# Designing a minibinder for a pancrustacean EF-hand protein

The target is an EF-hand domain-containing protein from Pancrustacea, possibly a single domain of it.

Target sequence: MDKISAAQLEVLKRTFSMFDSDKSGFVPTNKIAGILNTLDIKFSEDDVVKKIETIDTGNEGKLNFDNFLIILGNYMAEDDEDDEAMYEELKEAFRLYDKEGNGYITTSTLKEILKELDNKLSDEDLDGIIEEIDEDGSGTVDFDEFMEMMTG

Starting binder: RRRRRRRRFGRRSRRRYRRRMRRLRRKYRRLFREMYRLLRQLRRLRRRRGPYGRRRSEEEEELLEEIARVMAELLLVILQMAMLRRRFRRRRRR

The predicted pose of the binder on its target:
Amino acid sequence: MDKISAAQLEVLKRTFSMFDSDKSGFVPTNKIAGILNTLDIKFSEDDVVKKIETIDTGNEGKLNFDNFLIILGNYMAEDDEDDEAMYEELKEAFRLYDKEGNGYITTSTLKEILKELDNKLSDEDLDGIIEEIDEDGSGTVDFDEFMEMMTG
Amino acid sequence: RRRRRRRRFGRRSRRRYRRRMRRLRRKYRRLFREMYRLLRQLRRLRRRRGPYGRRRSEEEEELLEEIARVMAELLLVILQMAMLRRRFRRRRRR
Repeated sequence: MDKISAAQLEVLKRTFSMFDSDKSGFVPTNKIAGILNTLDIKFSEDDVVKKIETIDTGNEGKLNFDNFLIILGNYMAEDDEDDEAMYEELKEAFRLYDKEGNGYITTSTLKEILKELDNKLSDEDLDGIIEEIDEDGSGTVDFDEFMEMMTG
Repeated sequence: RRRRRRRRFGRRSRRRYRRRMRRLRRKYRRLFREMYRLLRQLRRLRRRRGPYGRRRSEEEEELLEEIARVMAELLLVILQMAMLRRRFRRRRRR
């Protein structure tokens, strides 16, 4: 619990709900490897089996959310090593685009960045992309908005 | 009644959409792994500097610049998928 971020917790809540489609309050243990693959988390088959055996002491073949969180949280902590450090590292990189230190970048700046990344994008394509980003018409994207868009 | 000719044209459009979406998803996964790799390099570099490192080195700045570039590429891929999805849905409604 204490080893994962609030953002990671929300991902795990959504993932649990996705795989508990019948609302039983449980996810089968045989789905854990598939879930790790879906989240693009590195794992070994032996390690998953051992972690499940440690948590599923009753051999019920299914996990409630608390036990799901323990298992997936361990993998997410190991894979990220330090999620809070990752957030700050990404924010640090974002600031390279936010030269004025405003806490955001303008959609004009973002357009220039995207054009540099893919010079085959027409101005019309870029305008369409900017319209997708700037639905509220603010003309700006802060780091939290950027991160939400980047992670989907 | 509805026309049932879906129609060689509709199939080609759906296949093209799926192929483009697959390509974008593959690029997204590759970029996401690259971002993690760069973050690990940055962390290792900072650990090696220990308490004697003071400010960002040139190597750290280069890594941060590359991470920023990959973040922007991920955003572009996400938005391209969203636009492709909307464009495909608009065709079905018309």

All structures and outcomes here are model predictions, and none has been tested experimentally.

## 1. Variant L39K/R69K/A72Y

Problem: Is the starting binder's grip predicted to survive L39K/R69K/A72Y intact?

Solution: No, it weakens greatly, and no reliable pose emerges. Originally, binder L39 in helix 1 rests against target M86, E89 and L90. In helix 2, A72 touches target Y97, with which R69 makes a backbone hydrogen bond. A partly buried lysine or a crowded tyrosine could be responsible, but without a pose that is conjecture.

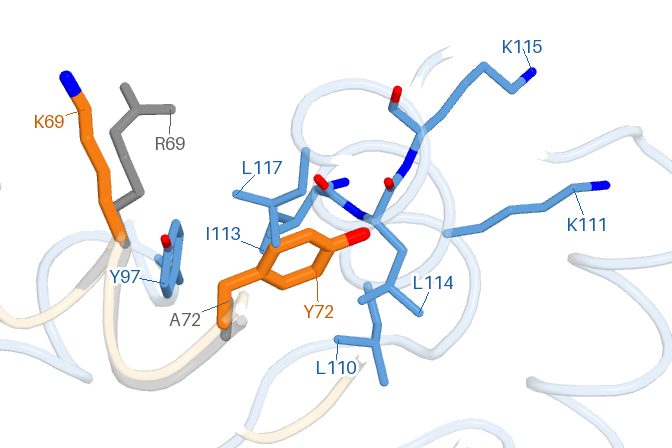
A72Y and R69K, laid onto the earlier pose near target Y97, L110 and L117, with old side chains gray, new ones orange and target residues blue. Only one of the repeated predictions is pictured each time, with dashes for its possible hydrogen bonds; only those that persist from model to model count as bonds in the text.

## 2. Variant F32Y/R33M/Y36L/R87Y

Problem: Compared with the starting binder, is F32Y/R33M/Y36L/R87Y predicted to bind more tightly, more loosely or the same?

Solution: More tightly. Binder positions 32 and 33 in helix 1 previously made no lasting contact. Now Y32 meets target R14 and M18, while M33 lies against target T15, F19 and L39. Binder L36 keeps the tyrosine's contact with target M86 and adds target V11 and L39. Binder Y87, like the old arginine, stays unengaged. Covering this greasy patch probably helps, and the variant becomes the best design so far.

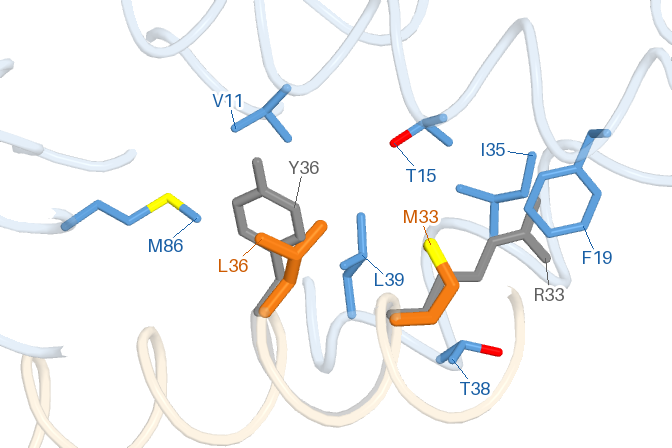
R33M and Y36L near target V11, F19, L39 and M86, with the old binder laid onto the new pose.

## 3. Variant Y28W/R29L/M83L

Problem: Y28W/R29L/M83L and the best design so far are predicted to bind about equally. True or false?

Solution: False; the variant binds better in the model. Binder W28 keeps the tyrosine's hydrogen bond to the target M150 backbone and trades M18 for R14 and T151. Binder R29 lay on target M18 and F19; leucine settles among target T15, M18 and L39, plausibly a better match for this largely nonpolar surface. In helix 2, L83 retains target I129 and adds D125. All three replacements carry forward.

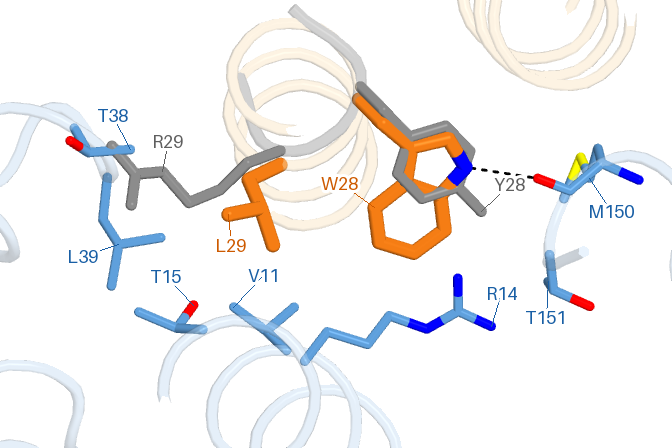
R29L and Y28W near target R14, T15, L39 and T151, with the old binder laid onto the new pose.

## 4. Variant L29R/I78V/L84A

Problem: Could you say whether L29R/I78V/L84A is expected to attach better than the best design so far?

Solution: No, less well. Restoring arginine at binder position 29 gives up leucine's contacts, and neighbouring R25 and R26 lose target M18. In helix 2, V78 still touches target M150 and G152, and position 84 remains unengaged. L29R is therefore the likeliest cause, though it is not tested alone.

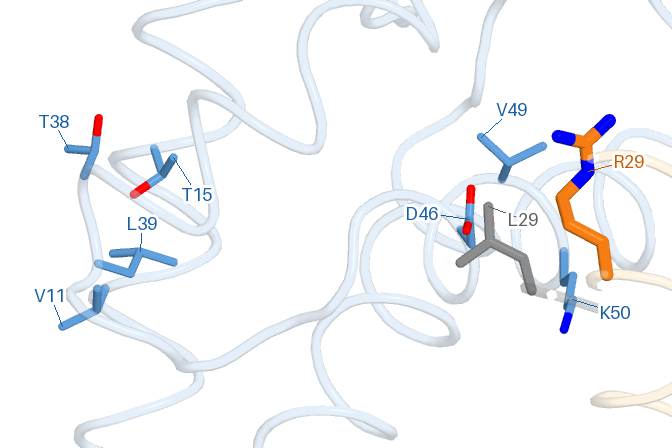
L29R near target V11, T15, T38 and L39.

## 5. Variant L39A/G53Y/I67L

Problem: Is L39A/G53Y/I67L a predicted upgrade over the best design so far?

Solution: No, a downgrade. Shortening binder L39 keeps target M86 but gives up E89 and L90, and binder R43 loses its hydrogen bond to the target D80 backbone. In helix 2, L67 adds target L90 to A93, while loop position 53 engages nothing steadily before or after. Lost packing may matter, as may removing a flexible loop glycine.

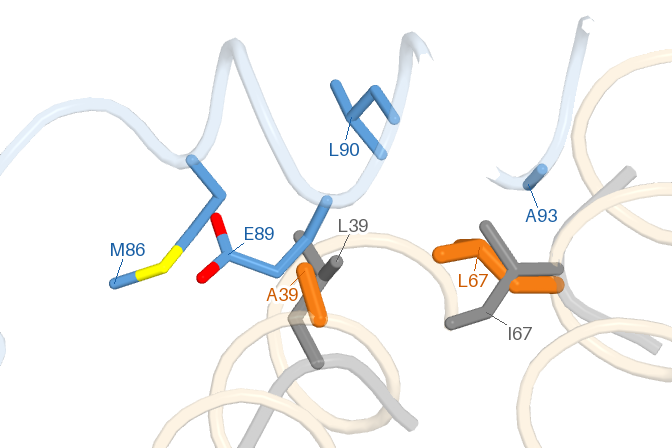
L39A and I67L near target M86, E89, L90 and A93.

## 6. Variant L42I/L74Y/L75M/R86W

Problem: Assess whether L42I/L74Y/L75M/R86W damages predicted binding.

Solution: It does, severely. Binder position 42 in helix 1 loses target E89. In helix 2, tryptophan cannot keep R86's salt bridge to target E132, and M75 retains target L110, F146 and M149 but drops M150. Binder Y74 still touches target M150 and gains a hydrogen bond to its backbone, while W28 loses its own. The scattered losses seem to outweigh that gain.

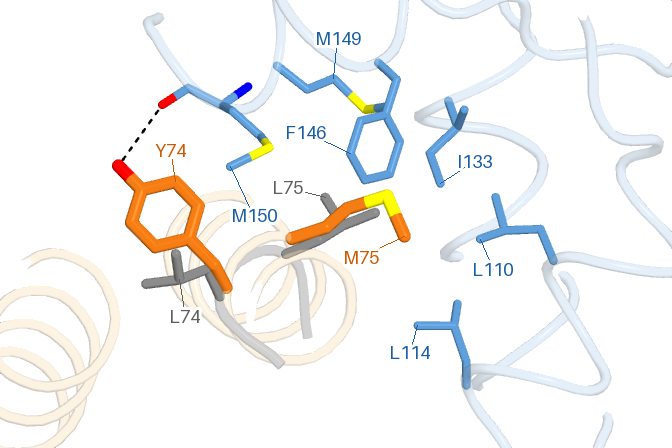
L75M and L74Y near target L110, F146, M149 and M150.

## 7. Variant L39A/R46K/A72M

Problem: Does predicted binding survive L39A/R46K/A72M intact?

Solution: Yes, it is about the same, and the best design so far stays. Binder A39 only grazes target M86 and E89, while K46 preserves arginine's salt bridge to target E92. Where binder A72 touched only Y97, methionine also reaches target L110, I113, L114, L117 and F146. Filling that hydrophobic pocket may offset the loss at position 39.

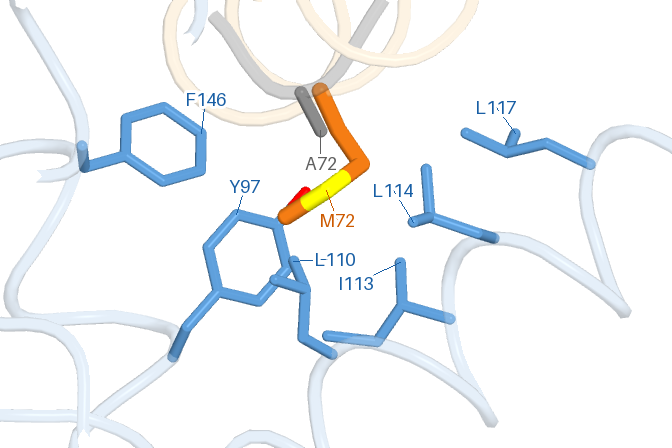
A72M among target Y97, L110, I113, L114, L117 and F146.

## 8. Variant R26V/R43Y/R46G/L75F

Problem: What is the predicted verdict on R26V/R43Y/R46G/L75F: tighter, looser or the same?

Solution: Much looser, with no dependable pose. The variant removes the salt bridges from binder R43 and R46 to target E89 and E92, and replaces R26, which leaned on target M18 and T38. Glycine may also destabilize helix 1, and phenylalanine may crowd L75's pocket. These possibilities cannot be separated.

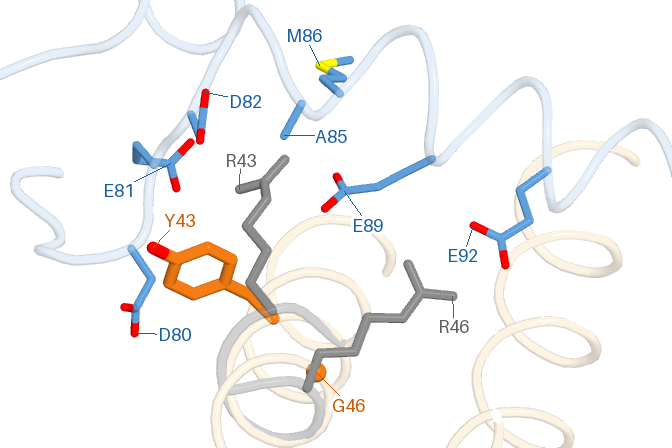
R43Y and R46G near target D80, D82, E89 and E92, with the variant laid onto the earlier pose.

## 9. Variant R25I/L29K/R69N

Problem: True or false: R25I/L29K/R69N is expected to bind about as well as the best design so far?

Solution: False; it is expected to bind far worse. Binder K29 touches only target L39, losing T15 and M18, and position 25 shifts from target M18 to R14. Binder N69 merely brushes target Y97, without the former backbone hydrogen bond. A charge at position 29 again seems ill suited, though the other replacements may contribute.

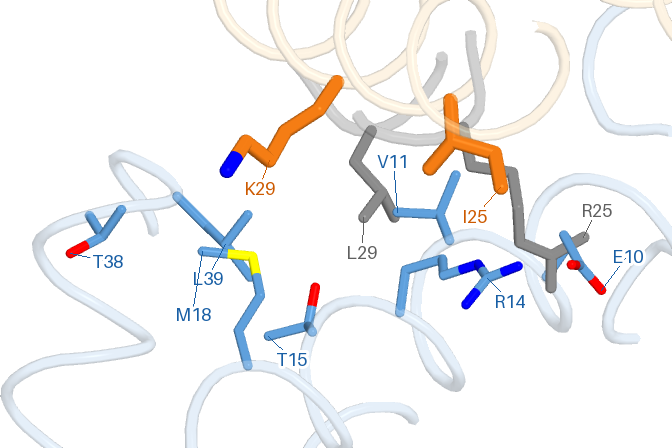
L29K and R25I near target R14, T15, M18 and L39.

## 10. Variant L36V/E61Q/A68G/Q80L

Problem: Would you expect L36V/E61Q/A68G/Q80L to attach better than the best design so far?

Solution: No, the model has it attaching far less well. The shorter binder V36 loses target A7 and M86. In helix 2, G68 keeps the backbone hydrogen bond to target Y97 but lacks the methyl that nestled against A93 and Y97. Binder L80 forfeits glutamine's hydrogen bond to target D118, and previously unengaged position 61 just skims target L96. Trimming snug side chains probably leaves gaps.

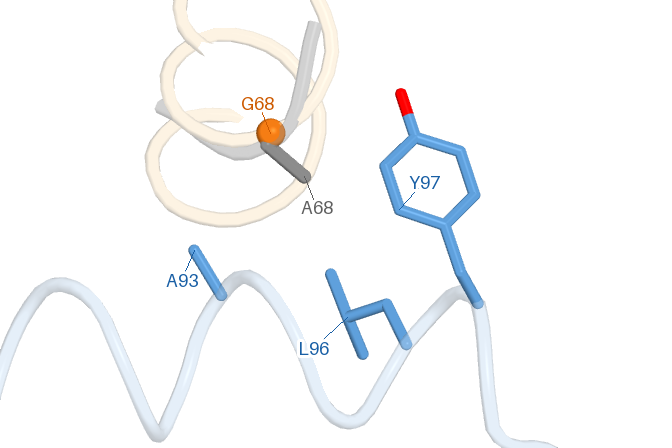
A68G beside target A93, L96 and Y97.

## 11. Variant L29I/L39H/A72L/A82K

Problem: Does L29I/L39H/A72L/A82K upgrade the predicted binding of the best design so far?

Solution: No, it downgrades it. Binder I29 keeps target T15 but exchanges M18 and L39 for V11 and T38. Binder H39 leaves target L90 and hydrogen-bonds to E89 and the D82 backbone. Binder L72 adds target I113 and F146, and K82 leans more firmly on target E132. Meanwhile, binder R26 and R30 release target T38. With gains and losses mixed, the contacts offer no clear explanation.

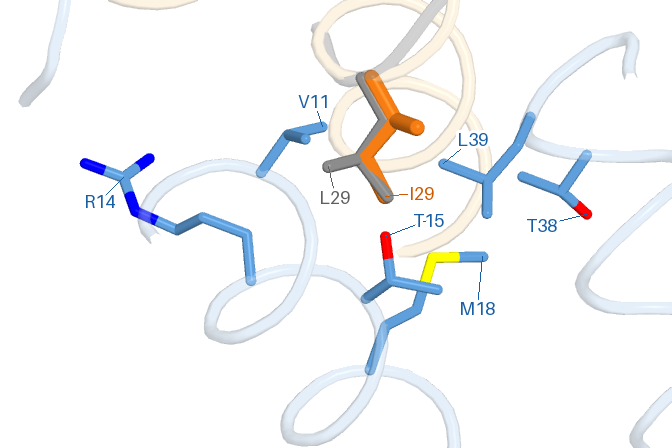
L29I near target V11, T15, M18, T38 and L39.

## 12. Variant R25M/R43I/L83D

Problem: Assess whether R25M/R43I/L83D harms binding in the model.

Solution: It does. Binder I43 touches target A85 and M86 but cannot reproduce arginine's salt bridge to E89 or its hydrogen bonds to the D80 and D82 backbones. Binder D83 still meets target I129, yet places negative charge beside D125. Binder M25 keeps target M18. A poorer charge match to this acidic target is the likely cost.

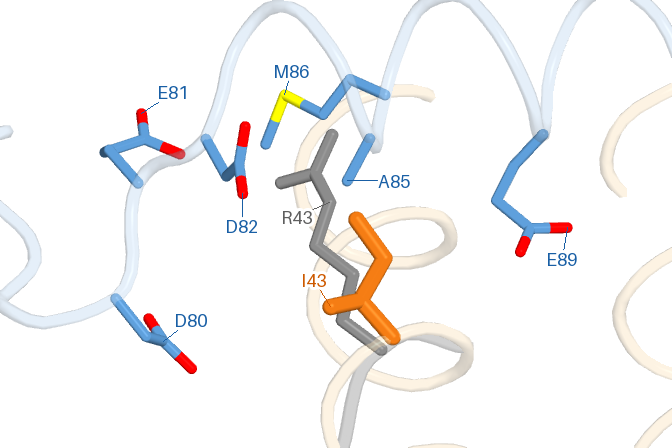
R43I near target D80, D82, A85, M86 and E89.

## 13. Variant Y32F/E65M/L79M/Q80M

Problem: Is binding predicted to come through Y32F/E65M/L79M/Q80M intact?

Solution: Yes, roughly unchanged, so the variant is not carried forward. Binder F32 covers target A7 and V11 as tyrosine did, and M65 keeps target L96. Binder M79 holds target I129 and I133 while swapping L114 for E132. Binder M80 drops the hydrogen bond to target D118, suggesting that this bond is dispensable here.

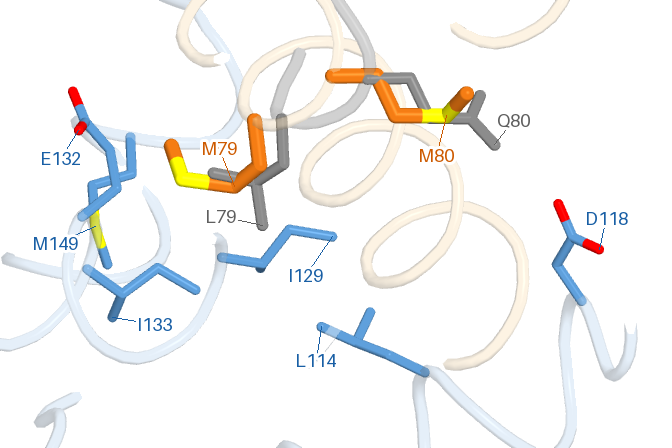
L79M and Q80M near target L114, D118, I129, E132 and I133.

## 14. Variant L29R/L64V/E65D

Problem: Give a verdict on L29R/L64V/E65D: is predicted binding tighter, looser or the same?

Solution: Far looser. Binder R29 again finds no stable partner, and R25 and R26 again let go of target M18. In helix 2, V64 keeps target E92 and A93 and adds L96, which the shortened D65 hardly reaches. Valine and aspartate both favor helices less than the residues they replace, perhaps explaining the steeper fall than in variant 4.

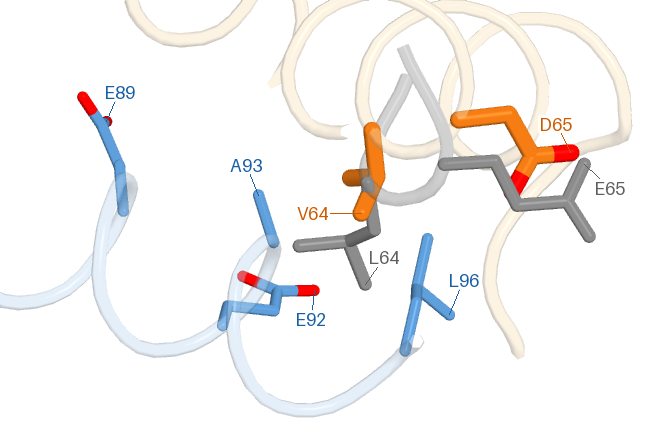
L64V and E65D near target E92, A93 and L96.

## 15. Variant L29N/L39I/R43N/E65R

Problem: L29N/L39I/R43N/E65R matches the best design so far in predicted binding. True or false?

Solution: False; it is predicted to bind far worse. Binder N29 retains only target M18, and N43 is too short and uncharged to maintain arginine's network around target D80, D82 and E89. Binder I39 and R65 keep their predecessors' contacts, so suspicion falls on the asparagines.

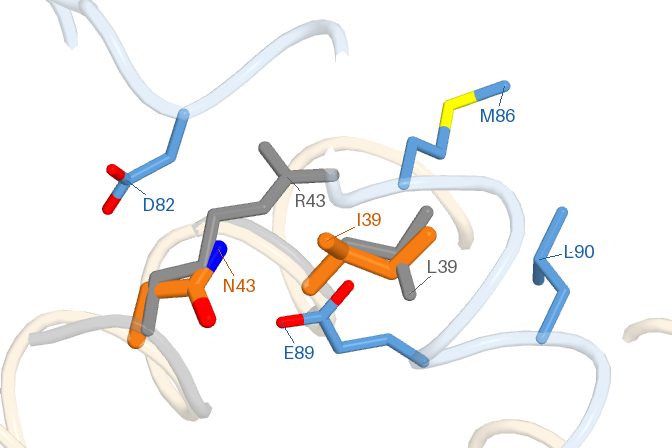
R43N and L39I near target D82, M86, E89 and L90, with the old binder laid onto the new pose.

## What this target wants

The best design overall is variant 3, which combines F32Y/R33M/Y36L/R87Y with Y28W/R29L/M83L. It is predicted to bind far better than the start, with a confidently modelled interface.

Final binder: RRRRRRRRFGRRSRRRYRRRMRRLRRKWLRLYMEMLRLLRQLRRLRRRRGPYGRRRSEEEEELLEEIARVMAELLLVILQMALLRRYFRRRRRR

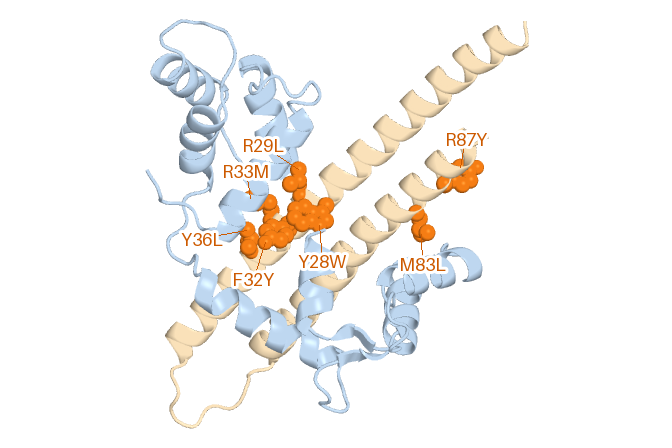
The final complex, with the target pale blue, the binder pale orange and side chains that differ from the start as orange spheres.

The predictions favor a nonpolar face on both binder helices, although no replacement is tested alone. In helix 1, aromatics at 28 and 32 join L29, M33 and L36 around target V11, M18 and L39 and their neighbours, while binder L39 covers target M86 and L90. Every variant that replaces L29 fares worse. In helix 2, small A68 sits against target A93 and Y97, and M71, L75, L76, L79 and L83 cover the hydrophobic surface that includes target L114, I129, F146 and M150. Position 72 appears to have room for methionine.

At the edges, the predictions favor positive binder side chains: R40, R43, R44 and R47 along the target's acidic stretch from D80 to E89, arginine or lysine at 46 for target E92, and R86 for target E132. They argue against charged or polar residues at binder position 29, losing R43, trimming L36 and A68, and placing an acid beside target D125.